# Nanobody variants against the RNA-binding protein KhpA

The starting design is a 122-residue nanobody that sits across a helix, a loop and a strand of the bacterial RNA-binding protein KhpA. All structures and binding effects here are computed, not measured.

Target sequence: MLYRLCLFLVSALVDDPTQIEIERIETEKIDIILIKAGKEDQGKIVGKKGKTIDSLRTFLAGIANRVGKEIVVDIIEK

Starting design: EVQLVESGGRLVRTGGSLRLSCAASGFTSGLISIGWFRQAPGKEREVVAAINVVVDKPWHADSVKGRFTISRDNAKNTVYLQMNSLKPEDTAVYYCAATLFDPSRGRNIRYWGQGTQVTVSS

The two are predicted to dock like this:
Amino acid sequence: MLYRLCLFLVSALVDDPTQIEIERIETEKIDIILIKAGKEDQGKIVGKKGKTIDSLRTFLAGIANRVGKEIVVDIIEK
Amino acid sequence: EVQLVESGGRLVRTGGSLRLSCAASGFTSGLISIGWFRQAPGKEREVVAAINVVVDKPWHADSVKGRFTISRDNAKNTVYLQMNSLKPEDTAVYYCAATLFDPSRGRNIRYWGQGTQVTVSS
């Protein structure tokens, strides 16, 4: 559930959809979502001063808390 | 099982037009993108155009923008690449490719078709 919402939001921000990669590591208490994208699109996901990815993290954390989970969202290099 | 079958590649003259088709089957869920890559002799495979399936939006690489148009039918089983104003540098093997999120592996998986040869002569 959380990874699909994250994928939707990231997909709406990028130009080249063929470079989006999402890796999900799920435990009982924590969802870890690692995002890879093309270099030009990484900037769109992070946003100015990290504002966009921080908003993404805040939004997803609110949803995760309602189902008793924590979420970690990070952008990593390919 | 995901299967991608390209068709339509052939020899055309400079300035000509050609339409490629990709018949796609075996998707259940998790489709992220579907589109076209090409590989010219001696070069690395490069993206040409793709449909962002998540937001239902086409996208084209700068090198083909204005000349090529990606589309898919309403049943979403076939993806097309309309290629106009073809140039010799468009000569390549064109591959259909689909990227899916595999929930059992927790990561993306990409599938490729067999490729179809497009040759643009002077």

Numbering runs sequentially along each chain, not by an antibody scheme. Residues are the binder's unless marked as the target's.

CDR2 covers the target helix at Leu7, Phe8, Ser11 and Ala12. Binder residues Ser33, Ala50, Asn52 and Trp59 surround target Pro17, while framework Phe37 and Val47 meet target Thr18. CDR3 follows the target strand from Glu21 to Arg24. Each mutant is built on the incumbent, the best design so far.

## Asn52 to Asp, Asn108 to Ala

The takeaway for this pair: predicted binding deteriorates sharply. Asn52 hydrogen-bonds to the backbone of target Ser11, and Asn108 to that of target Ile20 and Ile22. Both swaps remove side-chain donors, a plausible cost, but the mutant has no reliable pose to inspect.

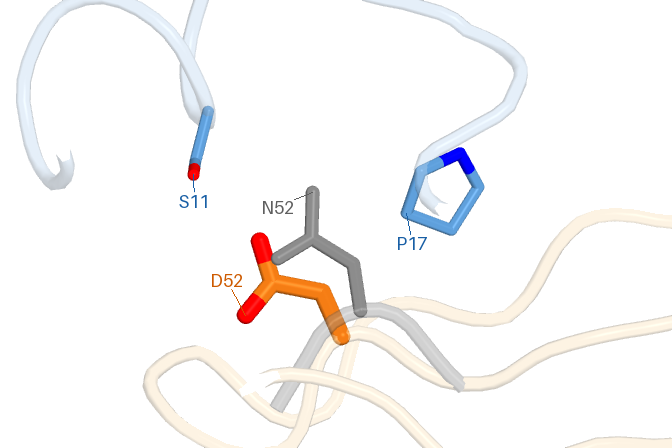
Asn52 to Asp overlaid on the incumbent's pose, with the old side chain gray, the new orange, and target Ser11 and Pro17 blue. Throughout, dashed lines are the polar contacts of just the one model drawn; the discussion ignores those that don't recur across predictions.

## Lys57 to Arg, Pro103 to Glu

Our model suggests that these swaps enhance recognition of the target. Lys57 has no lasting contact, whereas arginine hydrogen-bonds to the target backbone at Ser11, Ala12 and Val14. Pro103 only grazes target Tyr3. Glutamate packs against and hydrogen-bonds to that tyrosine, forms a salt bridge with target Arg4, and adds a backbone hydrogen bond to target Arg24. Either swap could supply the gain, and both carry forward.

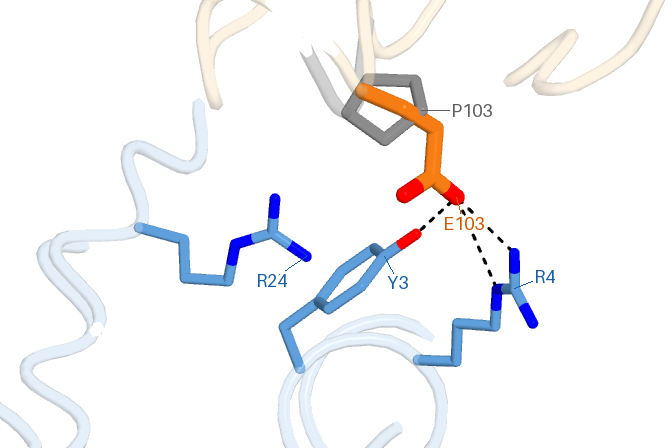
Pro103 to Glu beside target Tyr3, Arg4 and Arg24.

## Phe101 to Leu, Arg107 to Gly

Status of this mutant: predicted affinity falls far below the incumbent's. Phe101 rests on target Tyr3 and Ile22, and Arg107 on target Glu23. No dependable pose emerges, perhaps because leucine covers less surface and glycine loosens CDR3.

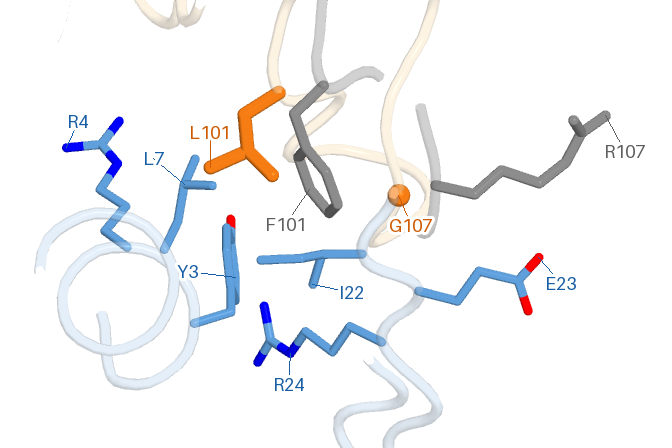
Phe101 to Leu and Arg107 to Gly near target Tyr3, Ile22 and Glu23.

## Ser29 to Asp, Asn108 to Ser

The takeaway here: predicted binding improves greatly. Asp29 merely brushes target Arg4, where serine has no steady contact. Ser108 gives up asparagine's contacts with target Ile20 and Glu21, but keeps a hydrogen bond to the backbone of target Ile22 and adds a main-chain pairing with it. A shorter side chain may let CDR3 settle against the strand, though neither swap is tested alone. Both join the incumbent.

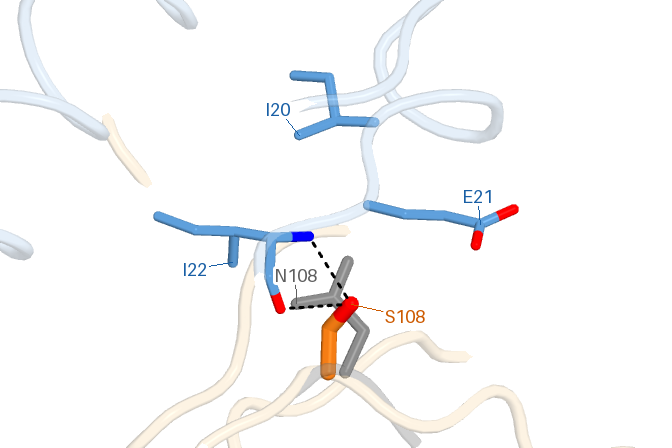
Asn108 to Ser beside target Ile20, Glu21 and Ile22.

## Val55 to Thr, Ser108 to Glu

Our model suggests that this combination severely hinders recognition. Thr55 keeps target Ala12 but loses valine's packing against target Phe8 and Ser11. Glu108 trades the bonds to target Ile22 for one to target Tyr3. Ala50, Val54 and Arg57 also lose contacts, which suggests a shifted binder.

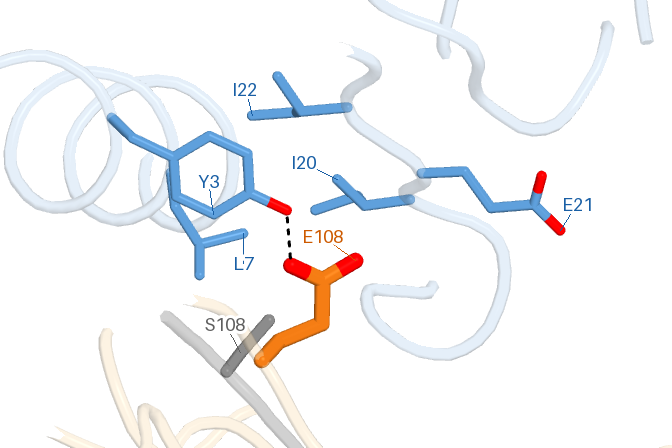
Ser108 to Glu near target Tyr3 and Ile22, with the incumbent overlaid on the mutant's pose.

## Val55 to Trp, Arg110 to Lys

Status of these swaps: predicted affinity is roughly retained, so the incumbent stays. Trp55 preserves valine's helix packing and adds a hydrogen bond to the backbone of target Phe8. Lys110, another positively charged donor, takes over arginine's bond to the backbone of target Thr18.

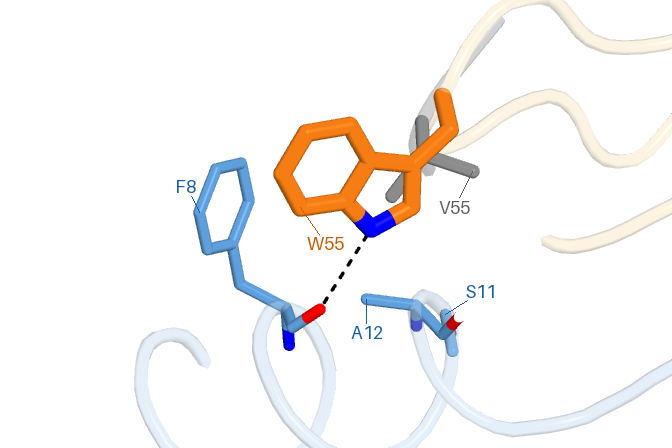
Val55 to Trp beside target Phe8, Ser11 and Ala12.

## Asn52 to Ile, Phe101 to Glu

The takeaway for this mutant: modelled binding is much weaker. Isoleucine's side chain cannot hydrogen-bond to target Ser11, and glutamate puts a charge where the ring meets target Tyr3, Ile22 and Arg24. Without a trustworthy pose, both explanations remain inferences.

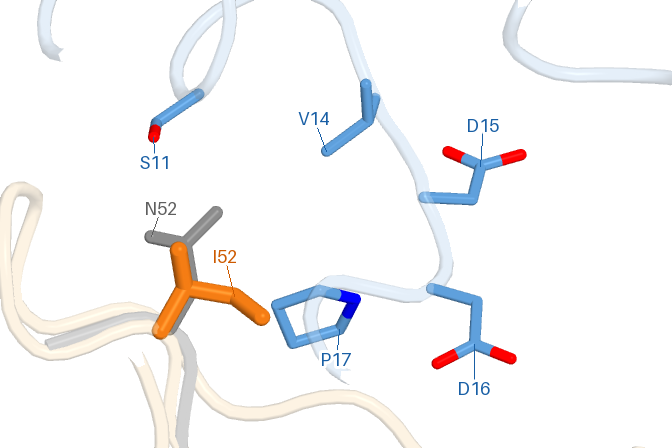
Asn52 to Ile overlaid on the incumbent's pose, near target Ser11 and Pro17.

## Arg57 to Lys, Ser108 to Ala

Our model suggests that this pair hinders recognition. Lys57 loses arginine's hydrogen bonds at the end of the target helix. Ala108 still pairs with target Ile22 through its main chain but lacks serine's additional bond. This mutant alone cannot separate the two losses.

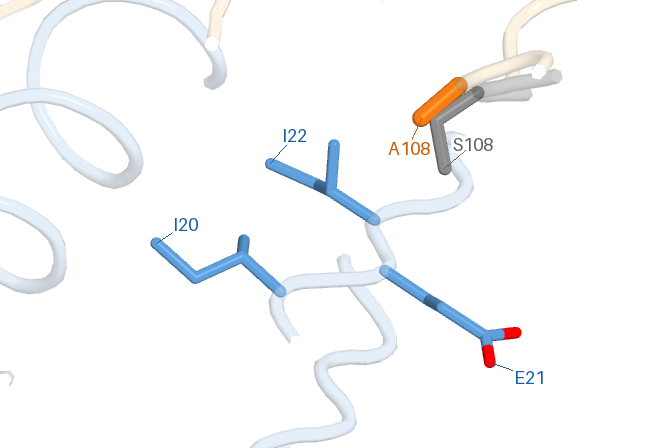
Ser108 to Ala beside target Ile20, Glu21 and Ile22.

## Ser33 to Thr, Asn52 to Glu

Status of this combination: computed affinity is greatly diminished. Thr33 still touches target Pro17. Glu52 hydrogen-bonds to target Ser11, but no longer to its backbone, and Val54 and Val55 lose hold of that serine. Although Trp59 gains bonds to target Asp15, the longer, charged Glu52 may unseat CDR2.

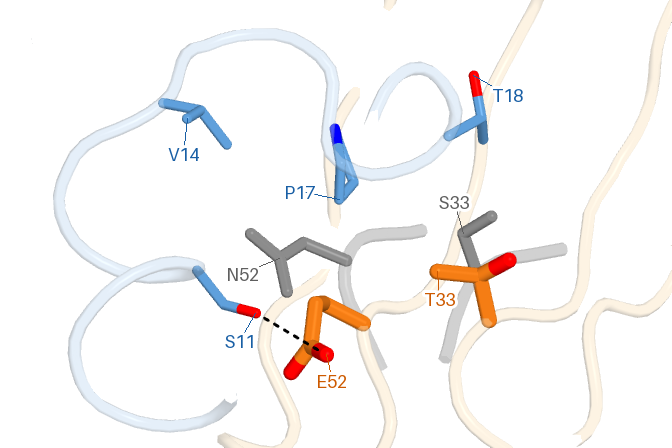
Asn52 to Glu and Ser33 to Thr near target Ser11, Val14, Pro17 and Thr18.

## Arg57 to Gly, Gly106 to Ala

The takeaway for these swaps: predicted binding deteriorates heavily. Gly57 forfeits arginine's bonds to the target backbone, while Ala106 keeps the main-chain bond to target Arg24. A looser CDR2 or a strained CDR3 could add to the cost, though the contacts show neither.

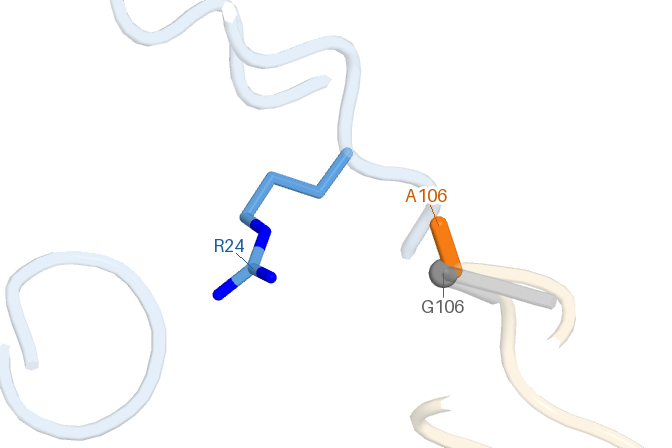
Gly106 to Ala beside target Arg24.

## Ser33 to Leu, Ile51 to Pro

Our model suggests that this mutant recognizes the target far less well. Ser33 lies against target Pro17, which Ile51 only skims. Leucine may crowd that spot and proline may distort the start of CDR2, but the mutant's placement is uncertain.

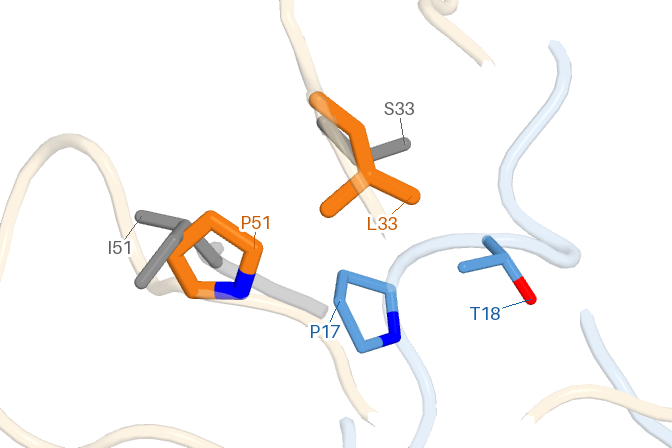
Ser33 to Leu and Ile51 to Pro overlaid on the incumbent's pose, near target Pro17 and Thr18.

## Trp59 to Lys, Phe101 to Leu

Status of this pair: expected affinity drops steeply. Trp59 covers target Asp15, Asp16 and Pro17, while Phe101 spans target Tyr3, Ile22 and Arg24. Removing both aromatic faces probably sacrifices broad packing, although no credible pose is available to confirm it.

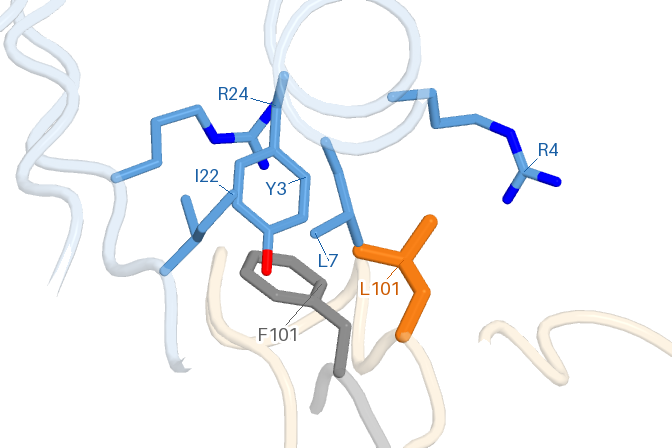
Phe101 to Leu near target Tyr3, Ile22 and Arg24.

## Asn52 to Asp, Ser108 to Ala

The takeaway for this combination: computed binding is far poorer. The pose is unresolved, as with the earlier Asp52 mutant. Aspartate resembles asparagine in shape but cannot donate to the backbone of target Ser11, and alanine removes the hydroxyl beside target Ile22. Both losses may contribute.

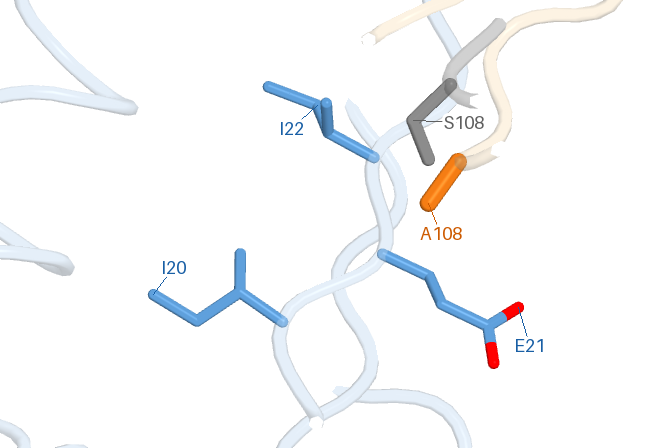
Ser108 to Ala overlaid on the incumbent's pose, beside target Ile20, Glu21 and Ile22.

## Arg57 to Lys, Pro58 to Leu

Our model suggests that these swaps leave recognition about the same, and the incumbent stays. Arginine's hydrogen bonds disappear again, and neither residue at position 58 steadily touches the target. Unless leucine compensates indirectly, those bonds matter less than they appear to. That points toward Ala108 for the earlier loss alongside Lys57, and toward Glu103 for the gain alongside Arg57.

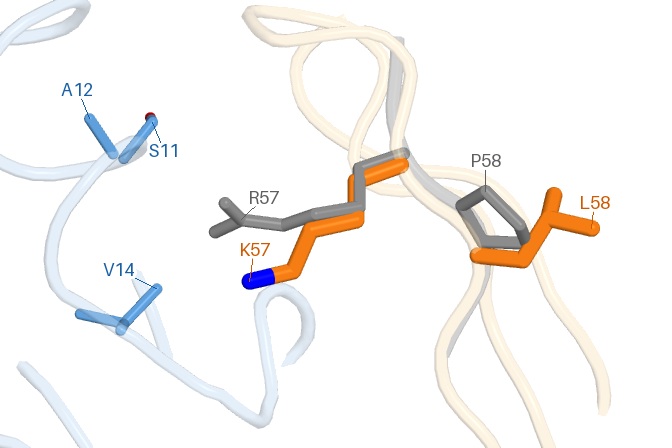
Arg57 to Lys and Pro58 to Leu near target Ser11, Ala12 and Val14.

## Asn52 to Trp, Val55 to Trp

Status of the double tryptophan: predicted affinity is much reduced. Trp52 reaches target Val14, Asp15 and Ile20 but drops the backbone bond to target Ser11. Trp55 retains only target Phe8, and Val54 loses target Leu7 and Ser11. Since Trp55 is tolerated alongside Lys110, bulk at position 52 is the likelier cause.

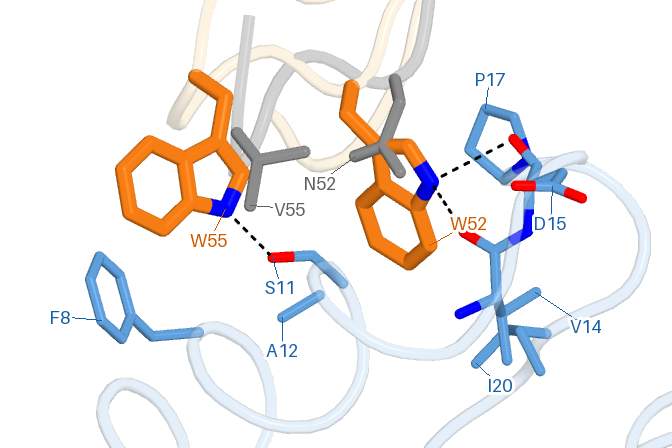
Asn52 to Trp and Val55 to Trp near target Phe8, Ser11, Val14 and Pro17.

## Ile32 to Val, Val55 to Gln

The takeaway here: modelled binding weakens greatly. Val32 still meets target Leu7, while Gln55 exchanges packing against target Phe8 for a bond to its backbone. Arg57 loses its bond to target Ala12, Glu103 loses a salt bridge to target Arg24, and Arg110 approaches the like-charged target Lys78. These costs seem to outweigh a new contact between Ser108 and target Glu21.

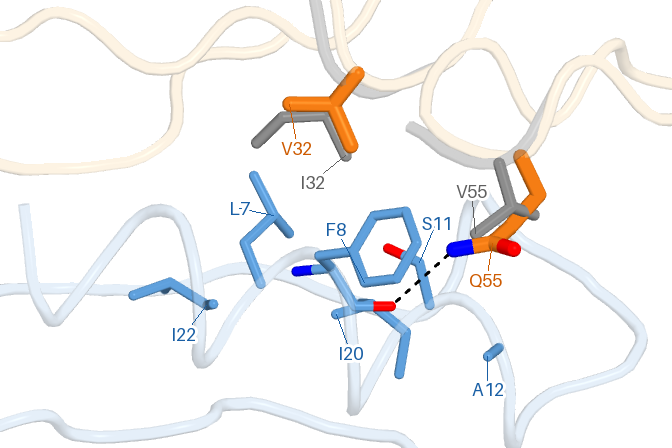
Val55 to Gln and Ile32 to Val near target Leu7, Phe8, Ser11 and Ala12.

## Ala50 to Ile, Ser108 to Asp

Our model suggests that this pair strongly hinders recognition. Ala50 fits against target Pro17, where isoleucine may be too large. Aspartate replaces the hydroxyl bonded to target Ile22 with a negative charge near target Glu21. With no convincing pose, crowding and repulsion remain conjecture.

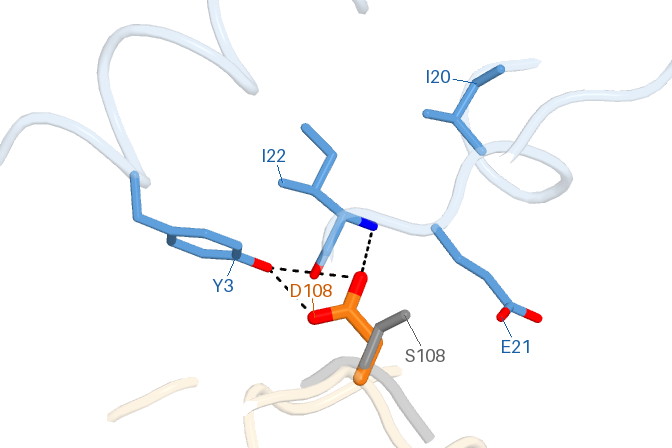
Ser108 to Asp near target Tyr3, Ile20, Glu21 and Ile22.

## The final design and what KhpA wants

The best design carries Ser29 to Asp, Lys57 to Arg, Pro103 to Glu and Asn108 to Ser. It is predicted to bind far better than the start, with a confidently modelled interface.

Final sequence: EVQLVESGGRLVRTGGSLRLSCAASGFTDGLISIGWFRQAPGKEREVVAAINVVVDRPWHADSVKGRFTISRDNAKNTVYLQMNSLKPEDTAVYYCAATLFDESRGRSIRYWGQGTQVTVSS

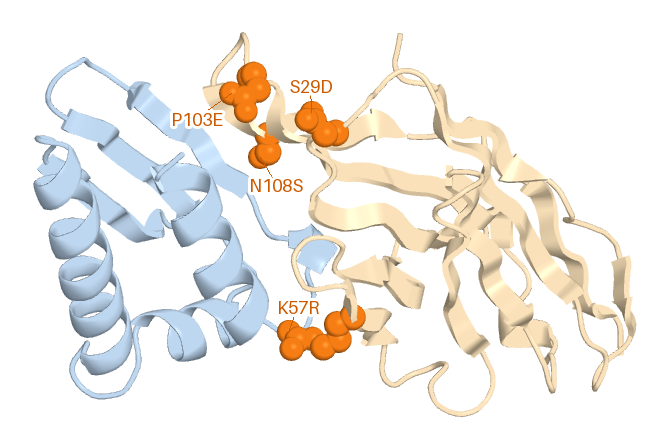
The final complex, with the target pale blue, the binder pale orange and side chains that differ from the start as orange spheres.

Because the swaps come in pairs, single-position preferences are inferences. In CDR3, the predictions favor main-chain pairing with the target strand through Gly106 and a small, hydroxyl-bearing Ser108. They also favor aromatic Phe101 against target Tyr3 and Ile22, and acidic Glu103 facing target Arg4 and Arg24.

Around target Pro17, they favor small Ser33 and Ala50, aromatic Trp59, and Asn52 as a compact, neutral donor to target Ser11. Position 55 suits a hydrophobic side chain against target Phe8, while lysine can be tolerated at 57 and 110. The predictions argue against charge or bulk at 52, acids at 108, threonine or glutamine at 55, and losing the rings at 59 and 101.